Biochemist: The target is Immunity protein 22 from Paenibacillus: MNCFEKNVVSVWYGHFASDDELFDYIEINYPEDENEDVFSGFLNDHEIDDFDEDFAEGVFLINGADDDIKDVSYVDSFLFPLLNDLGKIDGKYNSLFFIYDCNTSSLPEKNGDKMRFLATYPYFLNK

The starting antibody Fv, numbered sequentially along each chain, is: VH: QVQLQESGAEVMKPGASVKISCKATGYIFTHYTMEWVKQRPGHGLEWIGEIEPRDGDTYYNEKFKGKATFTADTSSNTAYMQLSSLTSEDSAVYYCARKRKTFRYWGQGTTLTVSS VL: DIELTQSPATLSVTPGDSVSLSCRASQSVDIRLHWYQQKSHESPRLLIKYASYLVSGIPSRFSGSGSGTDFTLSINSVETEDFGMYFCQQAKSKPFTFGGGTKLEIK

Backbone model:
């Protein structure tokens, strides 16, 4: 599925045993056989063809969302609605994944998924 | 928006040292390595090495060991490369580049001229 | 160190032509080969990653192929903004190395 949409960021949340396990899940793997599709745990679980991994960012939370996301790209554009939505999560989470210029709100979620969709927000380049 | 801003051009004498900075904005500085690349006319692009800002871990191309020293300051989101014992062979444009898997974002380059 | 040999050194073309640039590695780099464009007075710009994956924002007239030791960057219908230097870079093993470049110039 092609999720491309300019000037939005899609945010996902989850729970991982470590920073390494989060990044192993979200990092795109490039097969040696060029005829095979790229893959990641995230792409496979949510049936996404691709995203720009250089315009996406995973965050393993150590000190809480306020501290750990302060340098996330364009976060000033959506910080308050993001923190409000995070406060409504029923359950534990320690990881966030931000995908820019991609709207993932219509993607399927299945039992046993390692990350769940939180919301899609507009972001602004410069005010 | 990811941006890498390098320090300005330098003119130095042989035997001196110089420190080039690379200030990162628009991303979490400790999540990516910072790469350093040298470009001279006729010699193309040469990888100098890299630093992991999270813990200061470095890796140097053997060709540049003893010449280049990397540091990073996570309070200012700035990476540094010091070049020592300058010679005319060190005259080049020096780039910083952010890497997770590829050199996707590059600084604008710092021109170093070493002459007497 | 893995040596990358690019050919030709210079390629002169008319806008609208289709071209192929070659990069050969001294030993297998699997698909861990990336292509960069560099215009005069600019930083390198990543075009193709992992031999064949087009980077977001790069025009679809660029494509890449190959694995192992032989790699090709193709430009279908060259445009005037495409002239400049093209470099391949291997990321299989440190030290990372770059090819010597191919200069694409307009005839």

Structural biologist: All structures and binding effects here are computed predictions, not laboratory measurements.

Biochemist: What does heavy His31Asn do in CDR-H1?

Structural biologist: Predicted binding is much stronger. Histidine hydrogen-bonds to target Glu57 and the Gly58 backbone. Asparagine keeps the backbone bond, gives up Glu57 and rests against target Phe23, so the smaller polar side chain may fit better. This candidate becomes the parent.

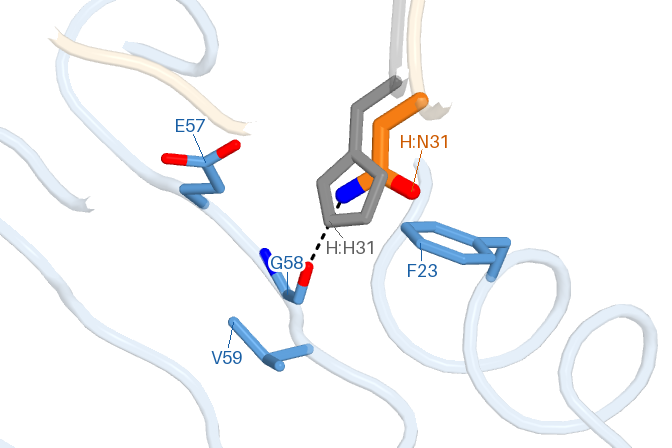
Heavy His31Asn, with the old side chain gray, the new one orange, and target Phe23, Glu57 and Gly58 blue. The close-ups each come from a single predicted structure, whose polar contacts are dashed; the text goes by what most predictions agree on, which may be fewer bonds.

Biochemist: And heavy Gly26Tyr/Tyr32Phe with light Tyr53Trp?

Structural biologist: Much weaker predicted binding, with no reliable placement of the antibody. In the parent, the heavy Gly26 backbone bonds to target Ser73, heavy Tyr32 hardly reaches the target, and light Tyr53 lies against target Tyr30 and Val38. Added bulk could interfere, but no single swap can be blamed.

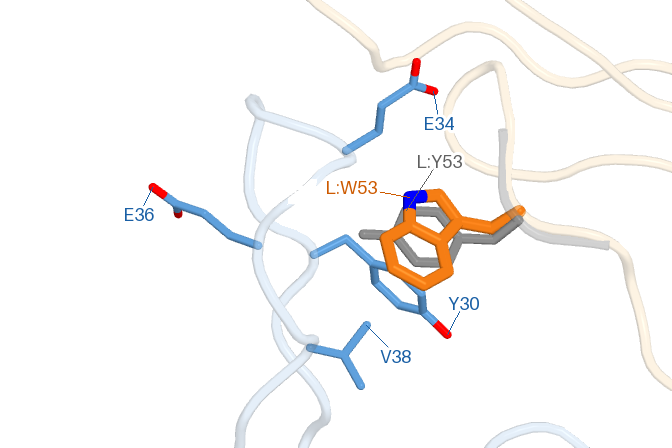
Light Tyr53Trp with target Tyr30, Glu36 and Val38.

Biochemist: How about heavy Lys101Arg/Thr102Ala with light Asp30Gly?

Structural biologist: Predicted binding weakens sharply. The parent's heavy Lys101 pairs with target Glu27 and bonds to the target Ile28 backbone, while heavy Thr102 grazes target Asp54. Removing light Asp30 might relieve repulsion from target Glu32, but the new complex is too uncertain to interpret.

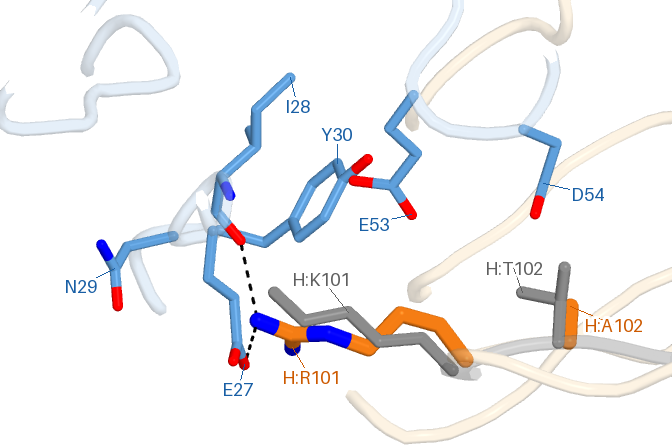
Heavy Lys101Arg/Thr102Ala with target Glu27, Ile28 and Asp54.

Biochemist: What about heavy Lys101Gln/Tyr105Val in CDR-H3?

Structural biologist: Predicted binding is weaker. Glutamine keeps the bond to target Ile28 and trades the Glu27 salt bridge for a hydrogen bond. Valine loses tyrosine's packing and backbone bond at target Asp54, plausibly the greater cost.

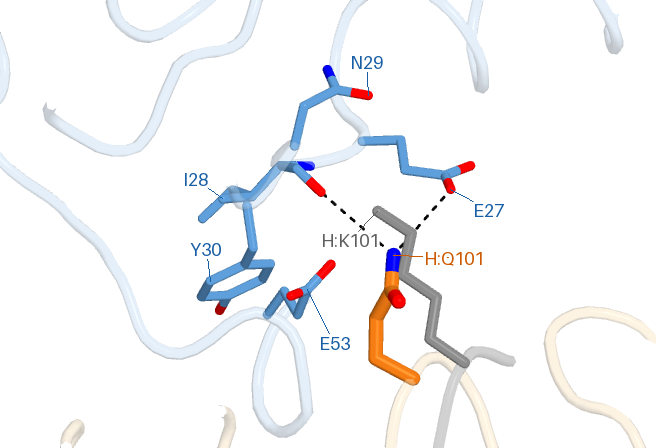
Heavy Lys101Gln with target Glu27, Ile28 and Glu53.

Biochemist: And heavy Thr30Arg/Tyr105Phe?

Structural biologist: That pair gives stronger predicted binding and carries forward. Arginine reaches the target Phe60 backbone, where threonine had no lasting contact. Phenylalanine gives up the hydrogen bond but stays against target Asp54, and heavy Arg104 gains a salt bridge to target Asp52. Either swap could be responsible.

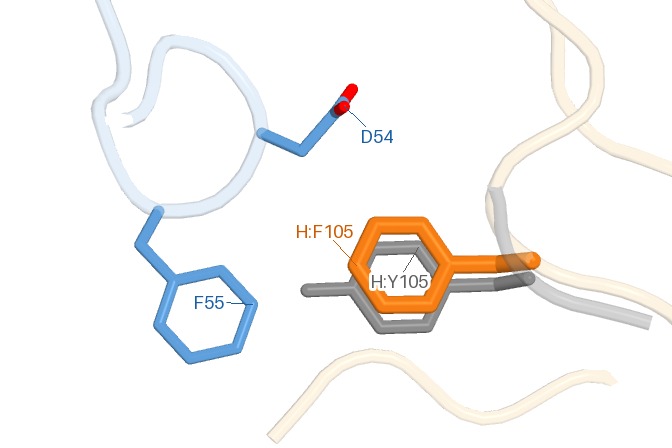
Heavy Tyr105Phe with target Asp54 and Phe55.

Biochemist: What happens with heavy Arg54Lys/Lys101Gln and light Ser52Ile?

Structural biologist: Predicted binding is stronger, making this the parent. Heavy Lys54 in CDR-H2 preserves the salt bridge to target Asp19, heavy Gln101 retains contacts with target Glu27 and Ile28, and light 52 still only brushes target Glu34. These unchanged contacts don't explain the gain.

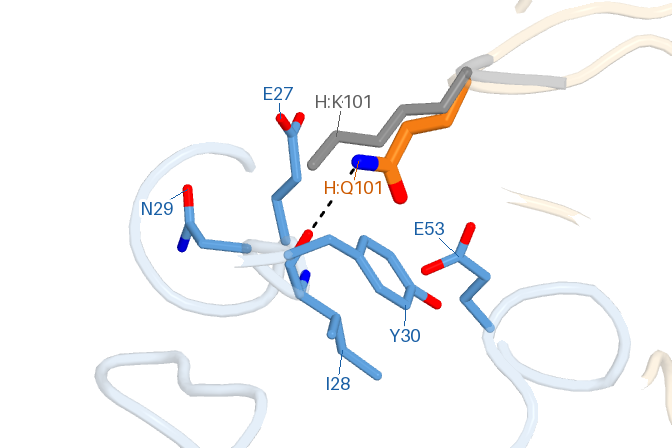
Heavy Lys101Gln with target Glu27, Ile28 and Tyr30.

Biochemist: What about heavy Phe105Pro alone?

Structural biologist: It weakens predicted binding. Proline loses the ring's contact with target Asp54, and heavy Gln101 no longer leans on target Glu27. Proline may also constrain the loop unfavorably.

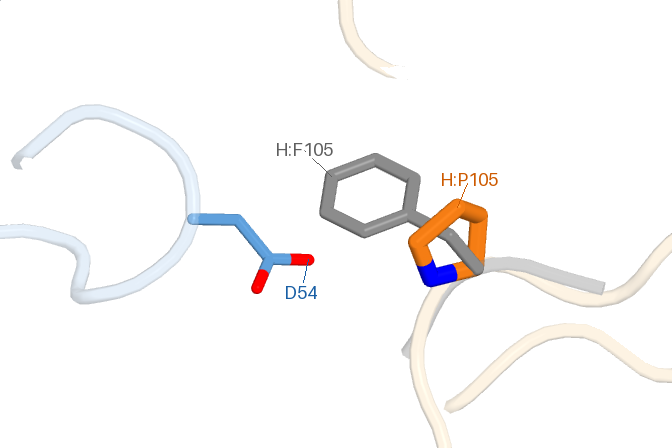
Heavy Phe105Pro with target Asp54.

Biochemist: And heavy Thr102Ser/Phe105Tyr?

Structural biologist: Binding is predicted to be weaker. Serine loses threonine's glancing contact with target Asp54. Tyrosine bonds to that residue's backbone instead of packing against it, and heavy Arg98 loses its salt bridge there. The new hydrogen bond may not repay those losses.

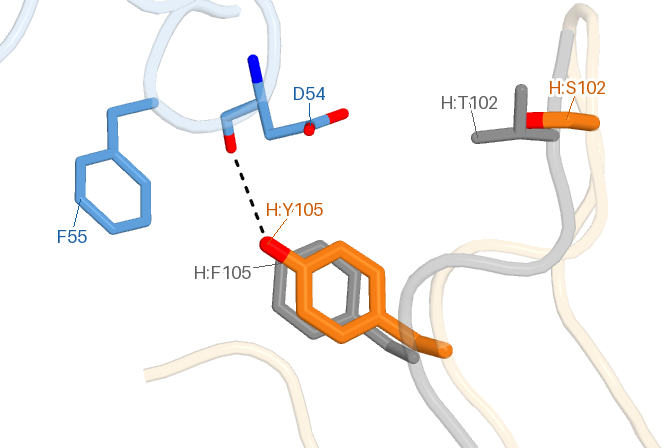
Heavy Thr102Ser/Phe105Tyr with target Asp54 and Phe55.

Biochemist: How does light Ile52Leu fare in CDR-L2?

Structural biologist: Predicted binding is essentially unchanged, so the parent stays. Leucine settles against target Glu34, which isoleucine only skims, but the closer contact brings no evident benefit.

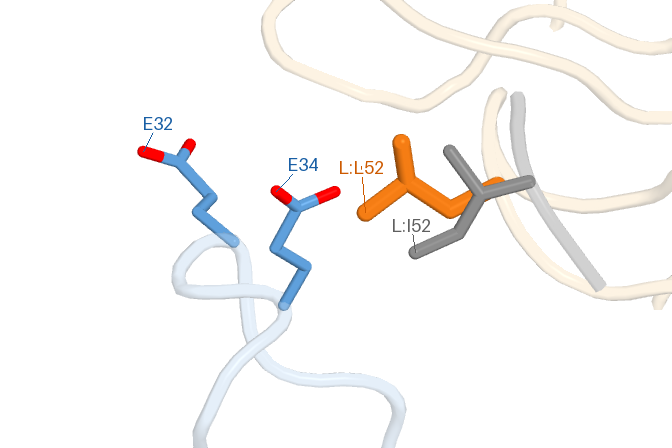
Light Ile52Leu with target Glu32 and Glu34.

Biochemist: And light Tyr50Arg, in the same loop?

Structural biologist: Weaker predicted binding. Arginine still lies against target Tyr30, but neighboring light Lys49 loses its salt bridge to target Glu53. An aromatic ring may suit Tyr30 better, or the added positive charge may displace the lysine.

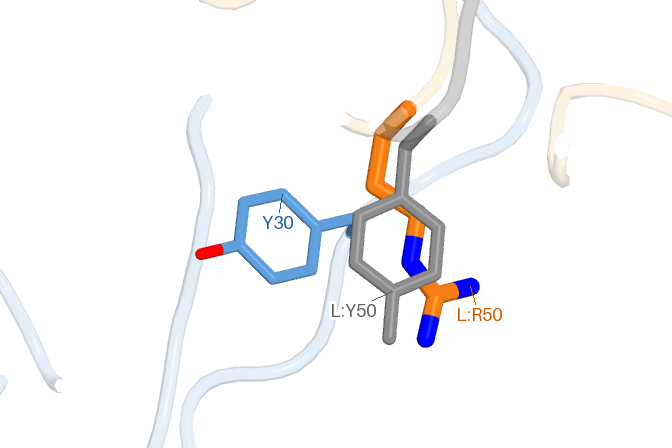
Light Tyr50Arg with target Tyr30.

Biochemist: What comes of heavy Ile28Tyr/Arg30Met/Asn31Tyr?

Structural biologist: Predicted binding becomes far weaker. Heavy Tyr28 shifts its packing from target Glu57 and Val72 toward Val59 and Asp68. Methionine drops the bond to target Phe60, which heavy Tyr31 picks up. Meanwhile, heavy Gly26 and Tyr27 lose their backbone pairing with target Ser73 and Asp71, suggesting that the swaps together push CDR-H1 out of position.

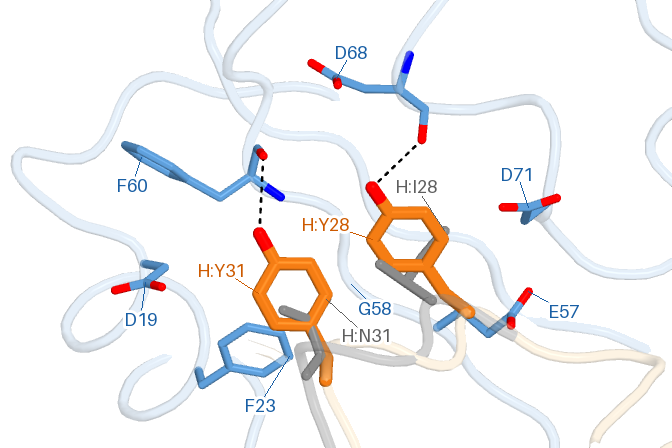
Heavy Ile28Tyr/Asn31Tyr with target Phe23, Glu57, Phe60, Asp68 and Asp71.

Biochemist: How about light Ile52Asn?

Structural biologist: There is little difference in predicted binding, and isoleucine stays. Asparagine turns a marginal contact with target Glu34 into a hydrogen bond, perhaps one worth no more than the bonds to water it replaces.

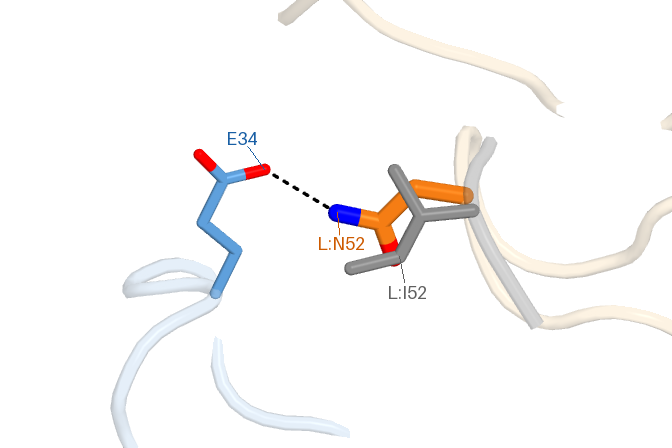
Light Ile52Asn with target Glu34.

Biochemist: And light Tyr50Arg/Tyr53Arg?

Structural biologist: This candidate has much weaker predicted binding and no trustworthy docked arrangement. Both parent tyrosines press against target Tyr30, and light Tyr53 also covers target Val38. Although the target is acidic, this patch seems to prefer rings to positive charges.

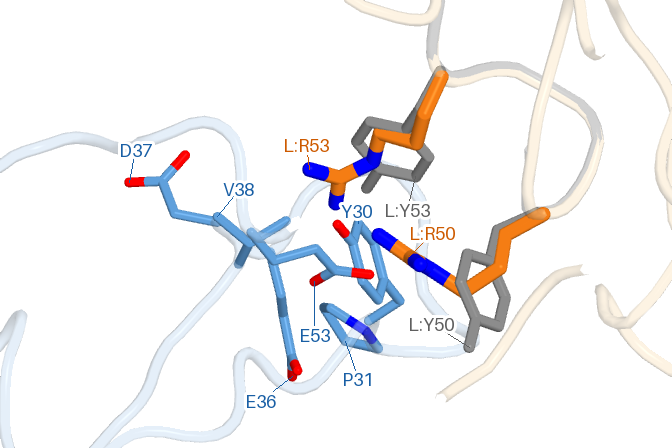
Light Tyr50Arg/Tyr53Arg, overlaid on the parent's pose, with target Tyr30, Val38 and Glu53.

Biochemist: What about heavy Phe105Ala with light Ser56Gly?

Structural biologist: Predicted binding is weaker. Alanine loses the packing against target Asp54, while glycine gives up serine's hydrogen bond and most of its contact with target Asp52. Either truncation could matter.

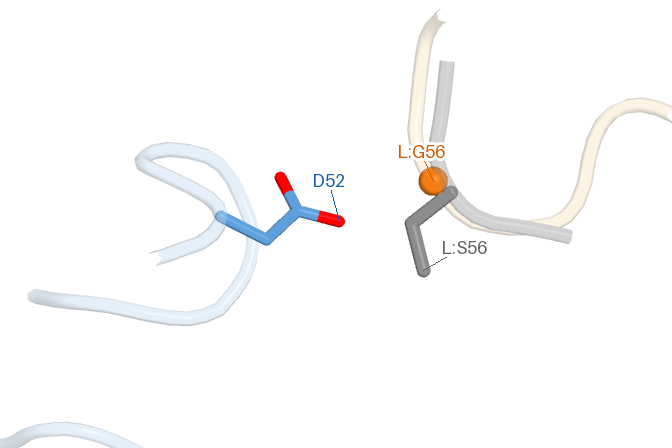
Light Ser56Gly with target Asp52.

Biochemist: And heavy Phe105Tyr with light Lys92Asp?

Structural biologist: The prediction is for weaker binding. Tyrosine keeps the packing at target Asp54 and adds a backbone bond, but heavy Arg98 and Arg104 lose salt bridges to target Asp54 and Asp52, respectively. Light 92 in CDR-L3 has no stable contact either way, though a negative charge could be unwelcome near an acidic target.

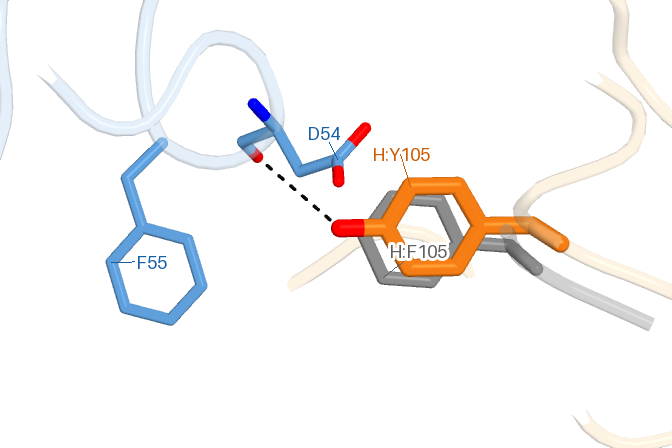
Heavy Phe105Tyr with target Asp54 and Phe55.

Biochemist: Which candidate is best overall?

Structural biologist: The one carrying heavy Thr30Arg/His31Asn/Arg54Lys/Lys101Gln/Tyr105Phe and light Ser52Ile. Its predicted binding is much stronger than the starting antibody's, with a confidently modelled interface.

Its sequence is: VH: QVQLQESGAEVMKPGASVKISCKATGYIFRNYTMEWVKQRPGHGLEWIGEIEPKDGDTYYNEKFKGKATFTADTSSNTAYMQLSSLTSEDSAVYYCARKRQTFRFWGQGTTLTVSS VL: DIELTQSPATLSVTPGDSVSLSCRASQSVDIRLHWYQQKSHESPRLLIKYAIYLVSGIPSRFSGSGSGTDFTLSINSVETEDFGMYFCQQAKSKPFTFGGGTKLEIK

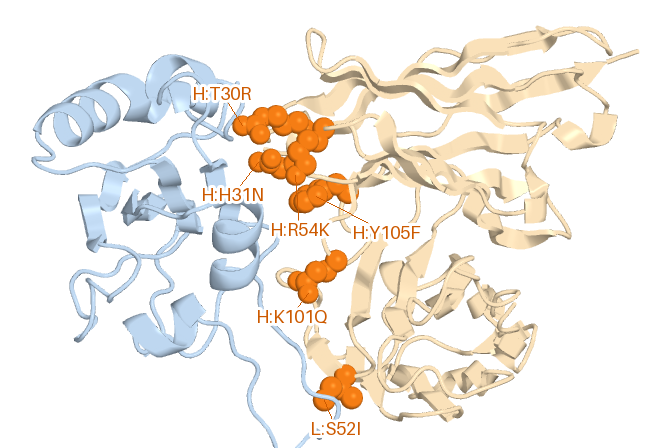
The final complex, with the target pale blue, the binder pale orange and side chains that differ from the start as orange spheres.

Biochemist: So what does this target want from a binder?

Structural biologist: The predictions favor a CDR-H1 whose backbone pairs with target Asp71 and Ser73, with heavy Ile28 packed alongside and a compact, polar heavy Asn31 against target Phe23. That asparagine is the only gain traced to a single swap. Heavy Arg30 and Gln101 donate hydrogen bonds to the target backbone, though each arrives with other swaps.

They also favor positive charges with specific partners: heavy Lys54 with target Asp19, heavy Arg98 and Arg104 around target Asp54 and Asp52, and light Lys49 with target Glu53. Aromatic rings suit light 50 and 53 around target Tyr30, and heavy 105 against target Asp54. There phenylalanine looks preferable to tyrosine, although that comparison is never isolated. Light 52 tolerates hydrophobic or polar side chains.

They disfavor crowding CDR-H1 with large rings, removing the ring at heavy 105, and replacing the light CDR-L2 tyrosines with arginine.